Interviewer: The target is ECF RNA polymerase sigma factor SigC.

Target sequence: MPLSTDDARALRWSVEEPEAFGALYRAHVGPVLRYLRGRLGADLAEDAAHEVFLRAFRQRDRYDERHGTALPWLYGIAAHVVADHRRHEQRQLKVLRKHSHSQPSSEDAGGAAHVLDPMLVRALERLSLEDRETLLLNVWGELSYEETAAALGVPVGTIRSRLARARSSVKAELAHDDHTTGGGDA

Starting binder: SRLDYLERILSILEFLQSLLESILEADASSSDDDDDDDDDEIDKKIKRLLKQNRRALRYVEKKIKEAEAQ

Predicted starting complex, target first:
Amino acid sequence: MPLSTDDARALRWSVEEPEAFGALYRAHVGPVLRYLRGRLGADLAEDAAHEVFLRAFRQRDRYDERHGTALPWLYGIAAHVVADHRRHEQRQLKVLRKHSHSQPSSEDAGGAAHVLDPMLVRALERLSLEDRETLLLNVWGELSYEETAAALGVPVGTIRSRLARARSSVKAELAHDDHTTGGGDA
Amino acid sequence: SRLDYLERILSILEFLQSLLESILEADASSSDDDDDDDDDEIDKKIKRLLKQNRRALRYVEKKIKEAEAQ
Repeated sequence: MPLSTDDARALRWSVEEPEAFGALYRAHVGPVLRYLRGRLGADLAEDAAHEVFLRAFRQRDRYDERHGTALPWLYGIAAHVVADHRRHEQRQLKVLRKHSHSQPSSEDAGGAAHVLDPMLVRALERLSLEDRETLLLNVWGELSYEETAAALGVPVGTIRSRLARARSSVKAELAHDDHTTGGGDA
Repeated sequence: SRLDYLERILSILEFLQSLLESILEADASSSDDDDDDDDDEIDKKIKRLLKQNRRALRYVEKKIKEAEAQ
């Protein structure tokens, strides 16, 4: 259910009464932090969430009530914060890739044997950063195509093409793994 | 911490669940006469991965509950 009237009222009031911004923070920090943990890992997620809400506070007089609730707007700011940390995200992916290649073998300690294997990790790594970002907002943030477009500042058609491309890339990786015992027979 | 580790794994598994489901939905929307056996094989693989992913989700959720109880 959209809460745009409550969010818009809190944001407008916060221009003259900064303490009113606290209600927006308390309402939305949970979802934003969850998204950032998925994107940046636990080590960076709290600092990144802090930065999201600082930027939101600084931009509070620019909020457009036609966005509906404040959450898509906050996710748009979060996407920019993640972009600023892309080198950190790339380092995190490299660490995960190295650990997945180590093959933990048949140990059950820690439960790592139940995580889906490196094929899906490879599929995600082959996505462009734009396609991965779009997928994460649509799937993880549970945003509609239109909400995702608003968050990223692109046309909805761009969102549709990015999501279609991301799904095709995953399917291609899955098909390749099934067929590859002699794929270079030229 | 152990809870932070488990929560990260849970987040990844939830994302993978939704991604794989979105691929199956897109395949179902492509109701074309030219559906090949290759698409059926990929869909079967995705369904197997979804079953594995659901088992992993239940396992990690159980471990989170155990860690919170301690």

Designer: All structures and binding outcomes here are computer predictions, not measurements.

Interviewer: The first candidate is F15W+Y59Q. The binder's F15, in helix 1, rests against target L124, L135, L136, V139 and W140, and its Y59, in helix 2, meets target G111. Does this make the binder stickier?

Designer: No, it is predicted to be less sticky, so the starting design remains the baseline. The model cannot place it reliably. Tryptophan may be too bulky for that hydrophobic patch, though Y59Q could contribute.

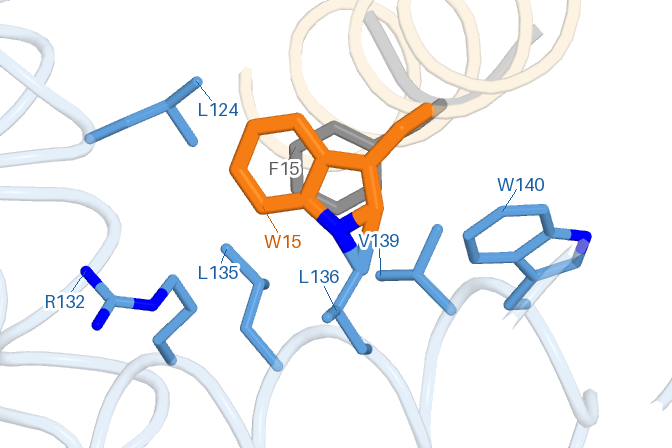
F15W near target L135, L136 and W140, with the old side chain gray, the new one orange and target residues blue. Dashes in these pictures mark polar contacts in a single prediction; a bond that most other predictions lack is treated as absent in the text.

Interviewer: In helix 1, S22 grazes target R167 and D27 forms a salt bridge with target K171. What does S22P+D27N do to the strength of the complex?

Designer: It weakens the predicted complex, and the binding position becomes uncertain. Proline lacks the backbone NH that a helix needs, and asparagine removes the bridging charge, so either could matter. The baseline stays.

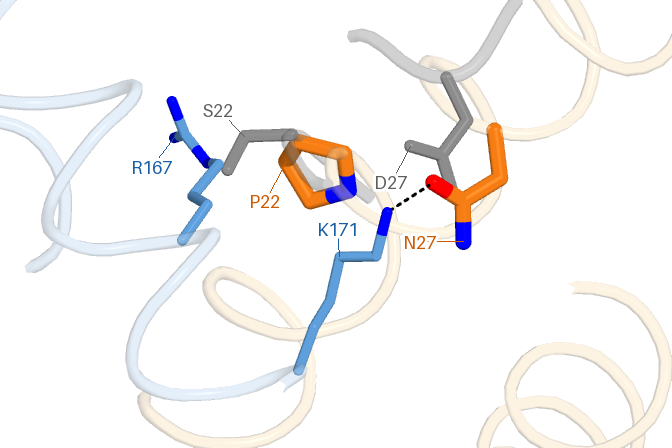
S22P and D27N beside target R167 and K171.

Interviewer: L16, also in helix 1, lies against target L120. Sort L16V+S22A into one of three bins: stronger binder, weaker binder or no change.

Designer: Weaker binder, by prediction, with no dependable arrangement. Valine is shorter and may not reach L120, while alanine gives up the hydroxyl near R167. The candidate is dropped.

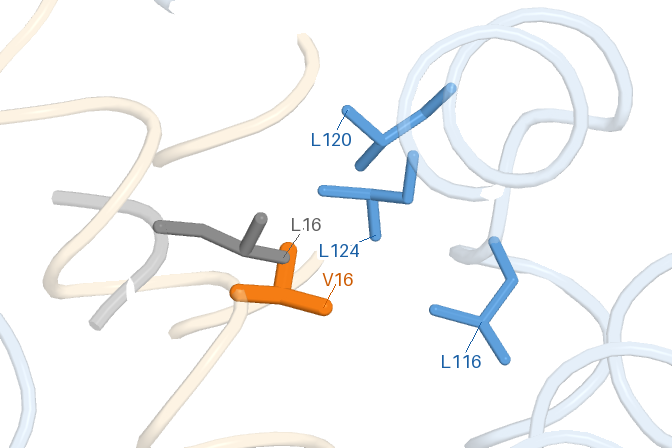
L16V among target L116, L120 and L124.

Interviewer: K45, in helix 2, touches target M119 and forms salt bridges with target D177 and D178. Suppose K45H+Y59S were present. Would the binder become poorer?

Designer: Yes, a poorer one is expected, so we keep the baseline. H45 only skims target L174, D177 and D178, and S59 brushes target G110. Binder R2 gains a salt bridge to target D108, but binder L20 loses target L120. Short, mostly neutral histidine probably cannot replace lysine beside acidic residues.

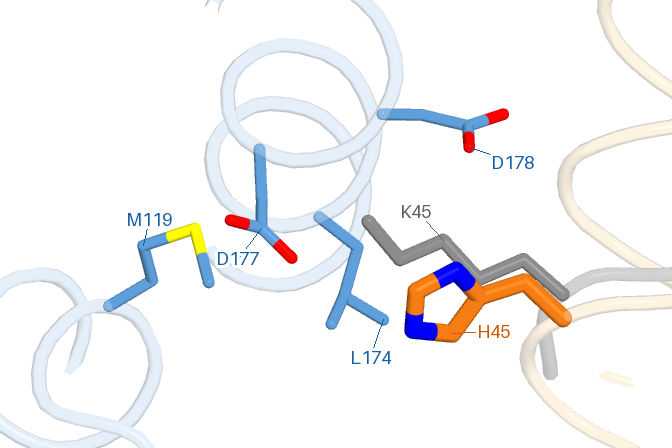
K45H near target M119, D177 and D178.

Interviewer: At baseline, helix 1's L20 sits against target L120. Does L20I+K45W make the binder stickier?

Designer: No, far less sticky in the prediction, and its placement is unreliable. Isoleucine branches close to the backbone and may fit L120 badly, while tryptophan trades lysine's charge for bulk. Neither is kept.

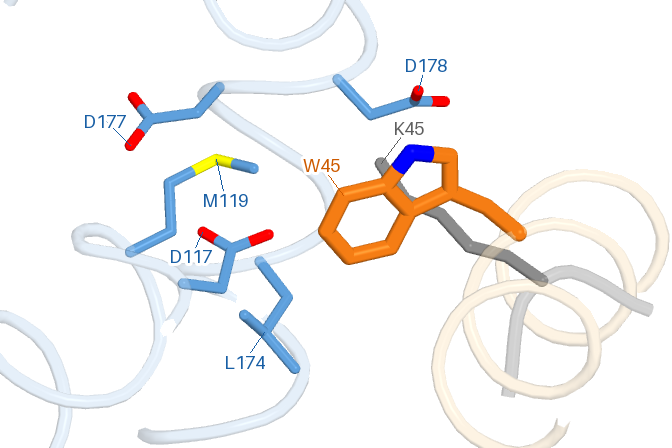
K45W near target M119, L174, D177 and D178.

Interviewer: I42, in helix 2, leans on target K171. What does L20N+I42L do to the complex?

Designer: It greatly weakens the modelled complex, leaving no trustworthy structure, and is set aside. Polar asparagine is a poor partner for target L120. Both candidates altering binder L20 fall sharply, which suggests it matters, though neither changes it alone.

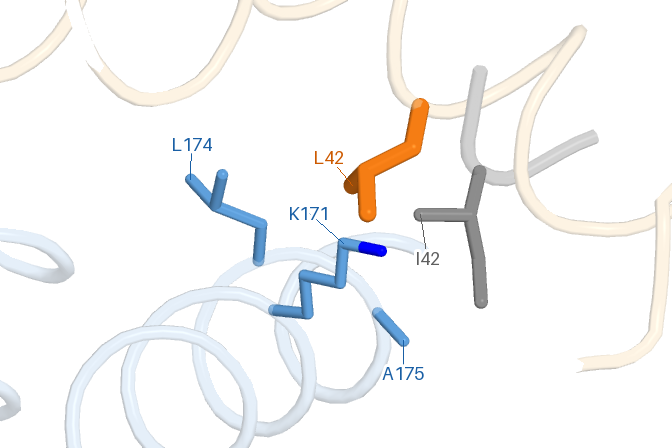
I42L beside target K171, L174 and A175.

Interviewer: Helix 1's I23 nestles against target R167, V170 and K171. Which bin for I23V+I42V: stronger, weaker or no change?

Designer: Predicted weaker, so the baseline holds. V23 retains only target V170, V42 meets target A175 instead of K171, and binder F15 loses target V139. The smaller side chains probably leave the hydrocarbon stems of R167 and K171 less covered.

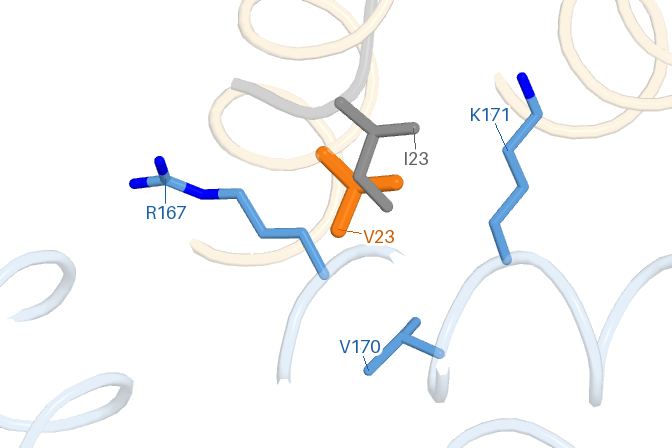
I23V against target R167, V170 and K171.

Interviewer: I12, in helix 1, just reaches target W140, and N53, in helix 2, has no lasting target contact. With I12W+N53W, would the binder be poorer?

Designer: No, it is predicted to be about as good as before. W12 contacts target G38, L93, L96 and W140, and W53 contacts target V115 and L120. They hydrogen-bond to the backbones of G38 and V115 respectively, and binder V60 reaches target A112. These additions don't explain the flat result, and the baseline is unchanged.

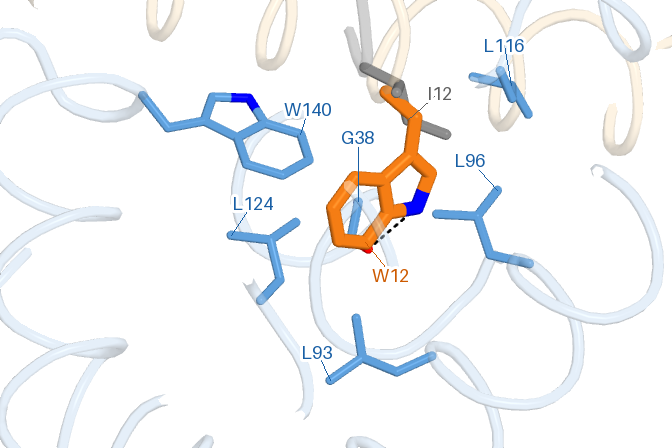
I12W among target G38, L93, L96 and W140.

Interviewer: F15 occupies its hydrophobic patch, while helix 2's E41 makes no steady contact with the target. Does F15W+E41K make the binder stickier?

Designer: No, computed binding is weaker and the docking is uncertain, so it is discarded. F15W has now lost ground with different partners, which strengthens the inference that this site prefers the smaller ring.

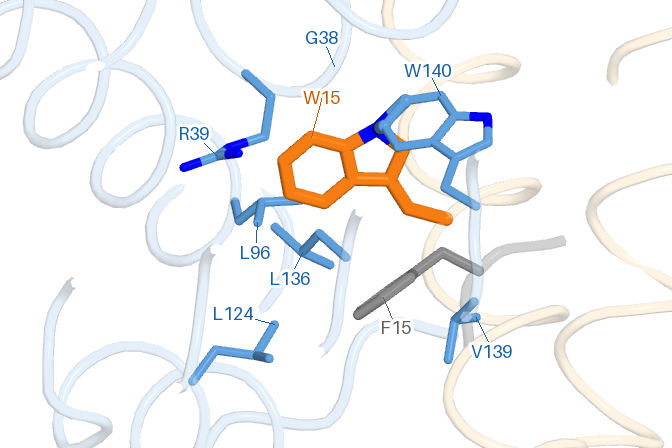
F15W near target L124, L136, V139 and W140.

Interviewer: I9, in helix 1, lightly touches target V115, and I23 covers target R167, V170 and K171. What does I9M+I23V do to the complex?

Designer: It weakens it in the model, which finds no convincing placement. Valine at 23 again accompanies a decline, plausibly because it is too short, although I9M may share responsibility. The baseline stands.

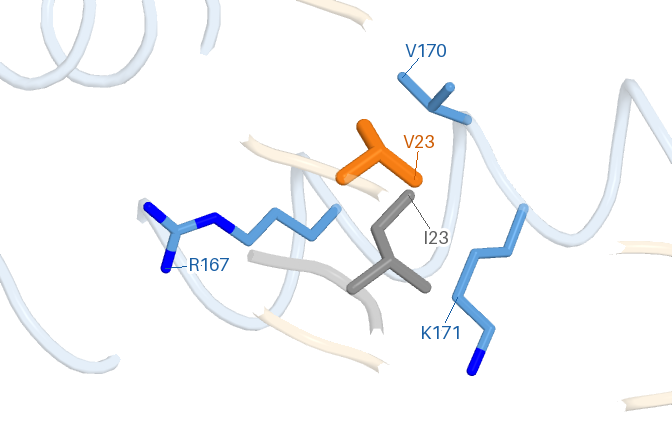
I23V beside target R167, V170 and K171.

Interviewer: In helix 1, S18 skims target V139 and L19 rests on target L135. Is S18T+L19V a stronger binder, a weaker one or no change?

Designer: A weaker one is predicted, without a reliable structure, and we leave it behind. Valine may fall short of L135, and both new residues favor helices less than leucine does.

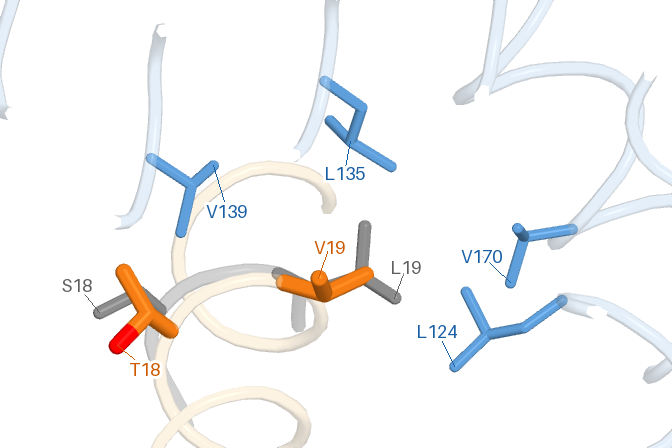
S18T and L19V near target L135 and V139.

Interviewer: R8, in helix 1, brushes target G41 and Q92, and D27 pairs with target K171. Suppose R8V+D27R were present. Would the binder be poorer?

Designer: No, its predicted binding is about the same, and the baseline stays. V8 settles against target R37 and A42, binder I12 gains target G38, and binder L49 gains target D117. R27 puts a positive charge beside K171. Either the gains offset that repulsion, or the original salt bridge contributes little.

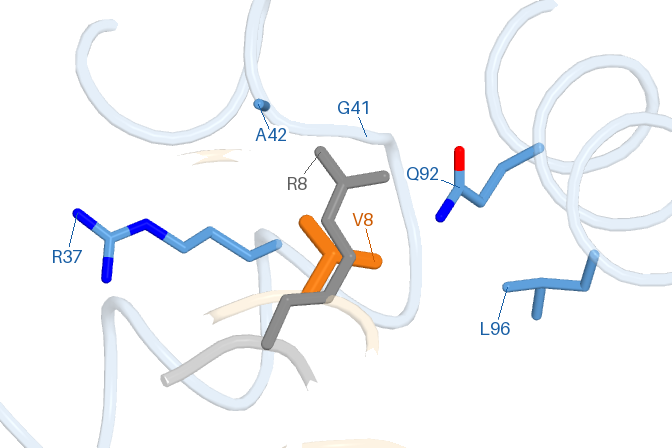
R8V near target R37, G41 and A42.

Interviewer: R8 makes those same light contacts, and L13, in helix 1, lies on target V115. Does R8H+L13Q make the binder stickier?

Designer: Yes, stickier by prediction, and this becomes the baseline. H8 fits against target G38, G41, Q92 and L96, hydrogen-bonding to Q92 and the backbone of R37. Q13 hydrogen-bonds to the backbone of V115. Binder D4, L16 and Y59 gain target A42, L124 and A109 respectively. A compact polar ring may suit the close approach to those glycines, but the credit belongs to the pair.

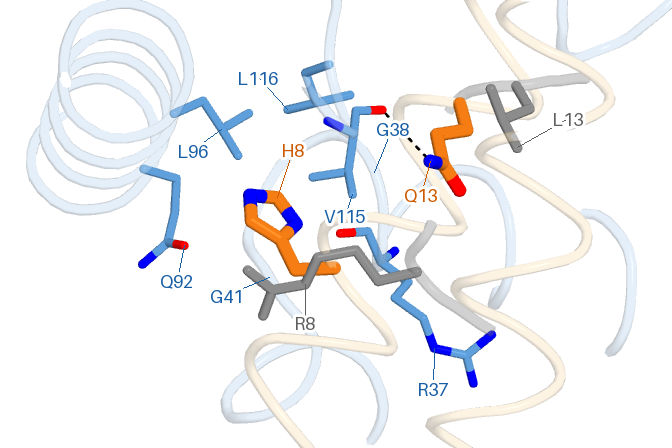
R8H and L13Q with target R37, G38, Q92 and V115.

Interviewer: In this baseline, S22 hydrogen-bonds to target R167, and I42 still leans on target K171. What does S22D+I42M do to the complex?

Designer: It strengthens the predicted complex, and both substitutions carry forward. D22 forms a salt bridge with R167 and touches target V139. M42 spans target K171, L174 and A175, although binder I46 loses L174. Charge pairing and methionine's flexible reach are both plausible reasons.

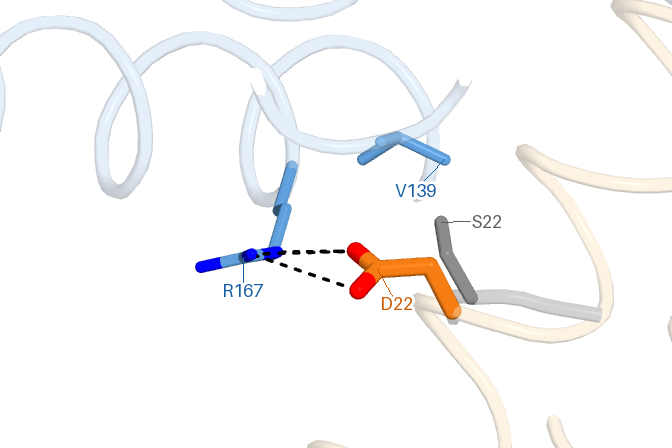
S22D beside target V139 and R167.

Interviewer: L19 rests on target L135, and A56, in helix 2, on target V115. Sort L19I+A56G: stronger, weaker or no change?

Designer: Stronger in the prediction, giving a new baseline. I19 keeps L135, while G56 hardly reaches V115. Binder F15 gains target Y35, G38 and R39 but loses L124, and binder Y59 loses a hydrogen bond to the backbone of target A109. The pair may let the helices settle differently. Isoleucine keeps leucine's size, unlike the earlier valine, so branching alone seems acceptable at 19.

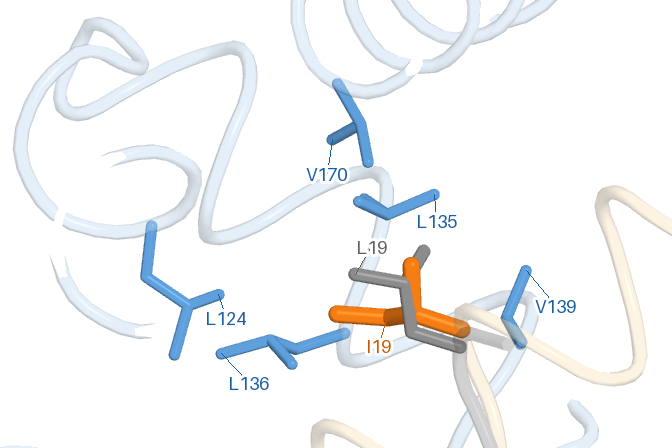
L19I near target L135, L136 and V139.

Interviewer: E14, in helix 1, grazes target R34 and W140, and D37, in helix 2, has no consistent target contact. Would E14K+D37E make a poorer binder?

Designer: No, it is expected to bind about as well, so it isn't adopted. K14 only brushes W140, and E37 stays clear. Binder A26 and Y59 gain target R167 and A112 respectively, while binder L16 loses target L124. Both substituted positions seem too peripheral to matter much.

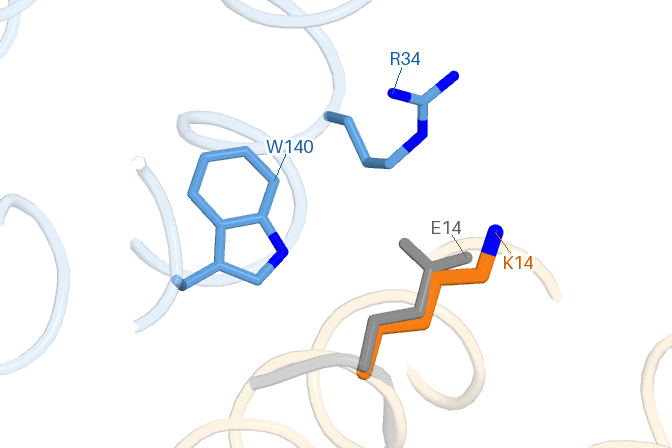
E14K near target R34 and W140.

Interviewer: In helix 1, Y5 lightly touches target H99, and S11 now sits against target R37. Does Y5E+S11M make the binder stickier?

Designer: No, it is predicted to be much less sticky, and the baseline holds. E5 still skims H99, while M11 lies against target G38 and W140. Binder H8 loses target G41, and binder F15 loses Y35 and G38. There are gains too: H8 hydrogen-bonds to target Q92, I9 reaches H99 and F15 regains L124. Methionine may crowd a tight junction, but the contacts don't fully explain so large a drop, and Y5E may contribute.

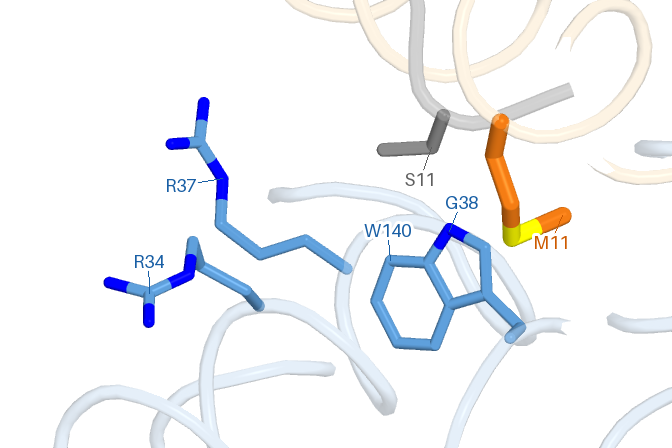
S11M among target R37, G38 and W140.

Interviewer: I23 still covers target R167, V170 and K171, while A26, in helix 1, has no stable target contact. What does I23L+A26E do to the complex?

Designer: Nothing notable is predicted, so the baseline stays. L23 keeps the same partners, and E26 only grazes R167. Leucine apparently supplies the reach that valine lacks.

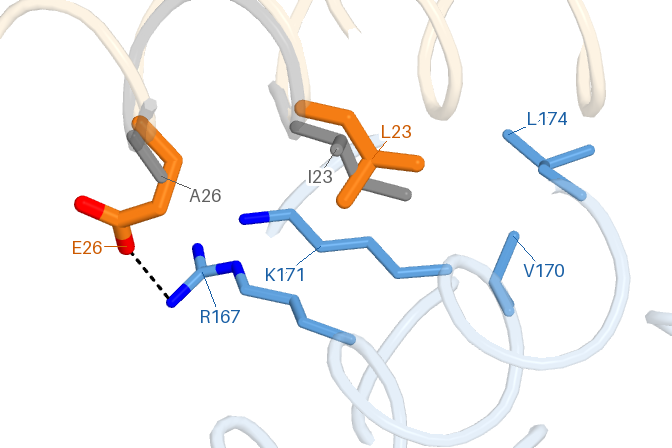
I23L and A26E near target R167, V170 and K171.

Interviewer: Which design comes out best overall?

Designer: The one carrying R8H+L13Q+L19I+S22D+I42M+A56G. Its predicted binding is far better than the starting design's, and its interface is modelled with confidence.

Final binder: SRLDYLEHILSIQEFLQSILEDILEADASSSDDDDDDDDDEMDKKIKRLLKQNRRGLRYVEKKIKEAEAQ

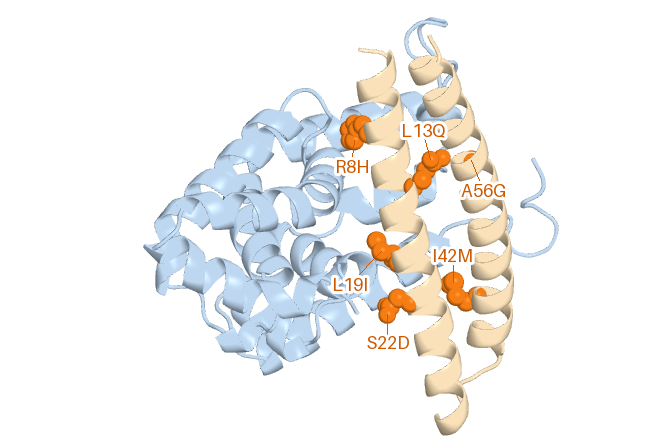
The whole final complex, with the target pale blue, the binder pale orange and side chains that differ from the start as orange spheres.

Interviewer: What does this target want from a binder?

Designer: The predictions favor a well-fitted hydrophobic face on helix 1, though paired substitutions make each position's role an inference. That means phenylalanine at 15 against target Y35, L136 and W140, leucines at 16 and 20 against target L120, and leucine-sized side chains at 19 and 23 against target L135 and V170. Near target R37 and G38, they favor a compact hydrogen-bonding histidine at 8 and a small residue at 11.

Aspartate at 22 complements target R167, while binder D27 and D39 pair with target K171, although the charge at 27 appears negotiable. On helix 2, methionine at 42, lysine at 45 and leucine at 49 cover the area around target M119 and L174. Glutamine at 13 and glycine at 56 accompany gains, with no separate evidence for either.

The predictions argue against tryptophan at 15, valine at 16, 19 or 23, proline at 22, bulk at 11, and replacing L20 or K45. They also show that extra contacts alone need not improve computed binding.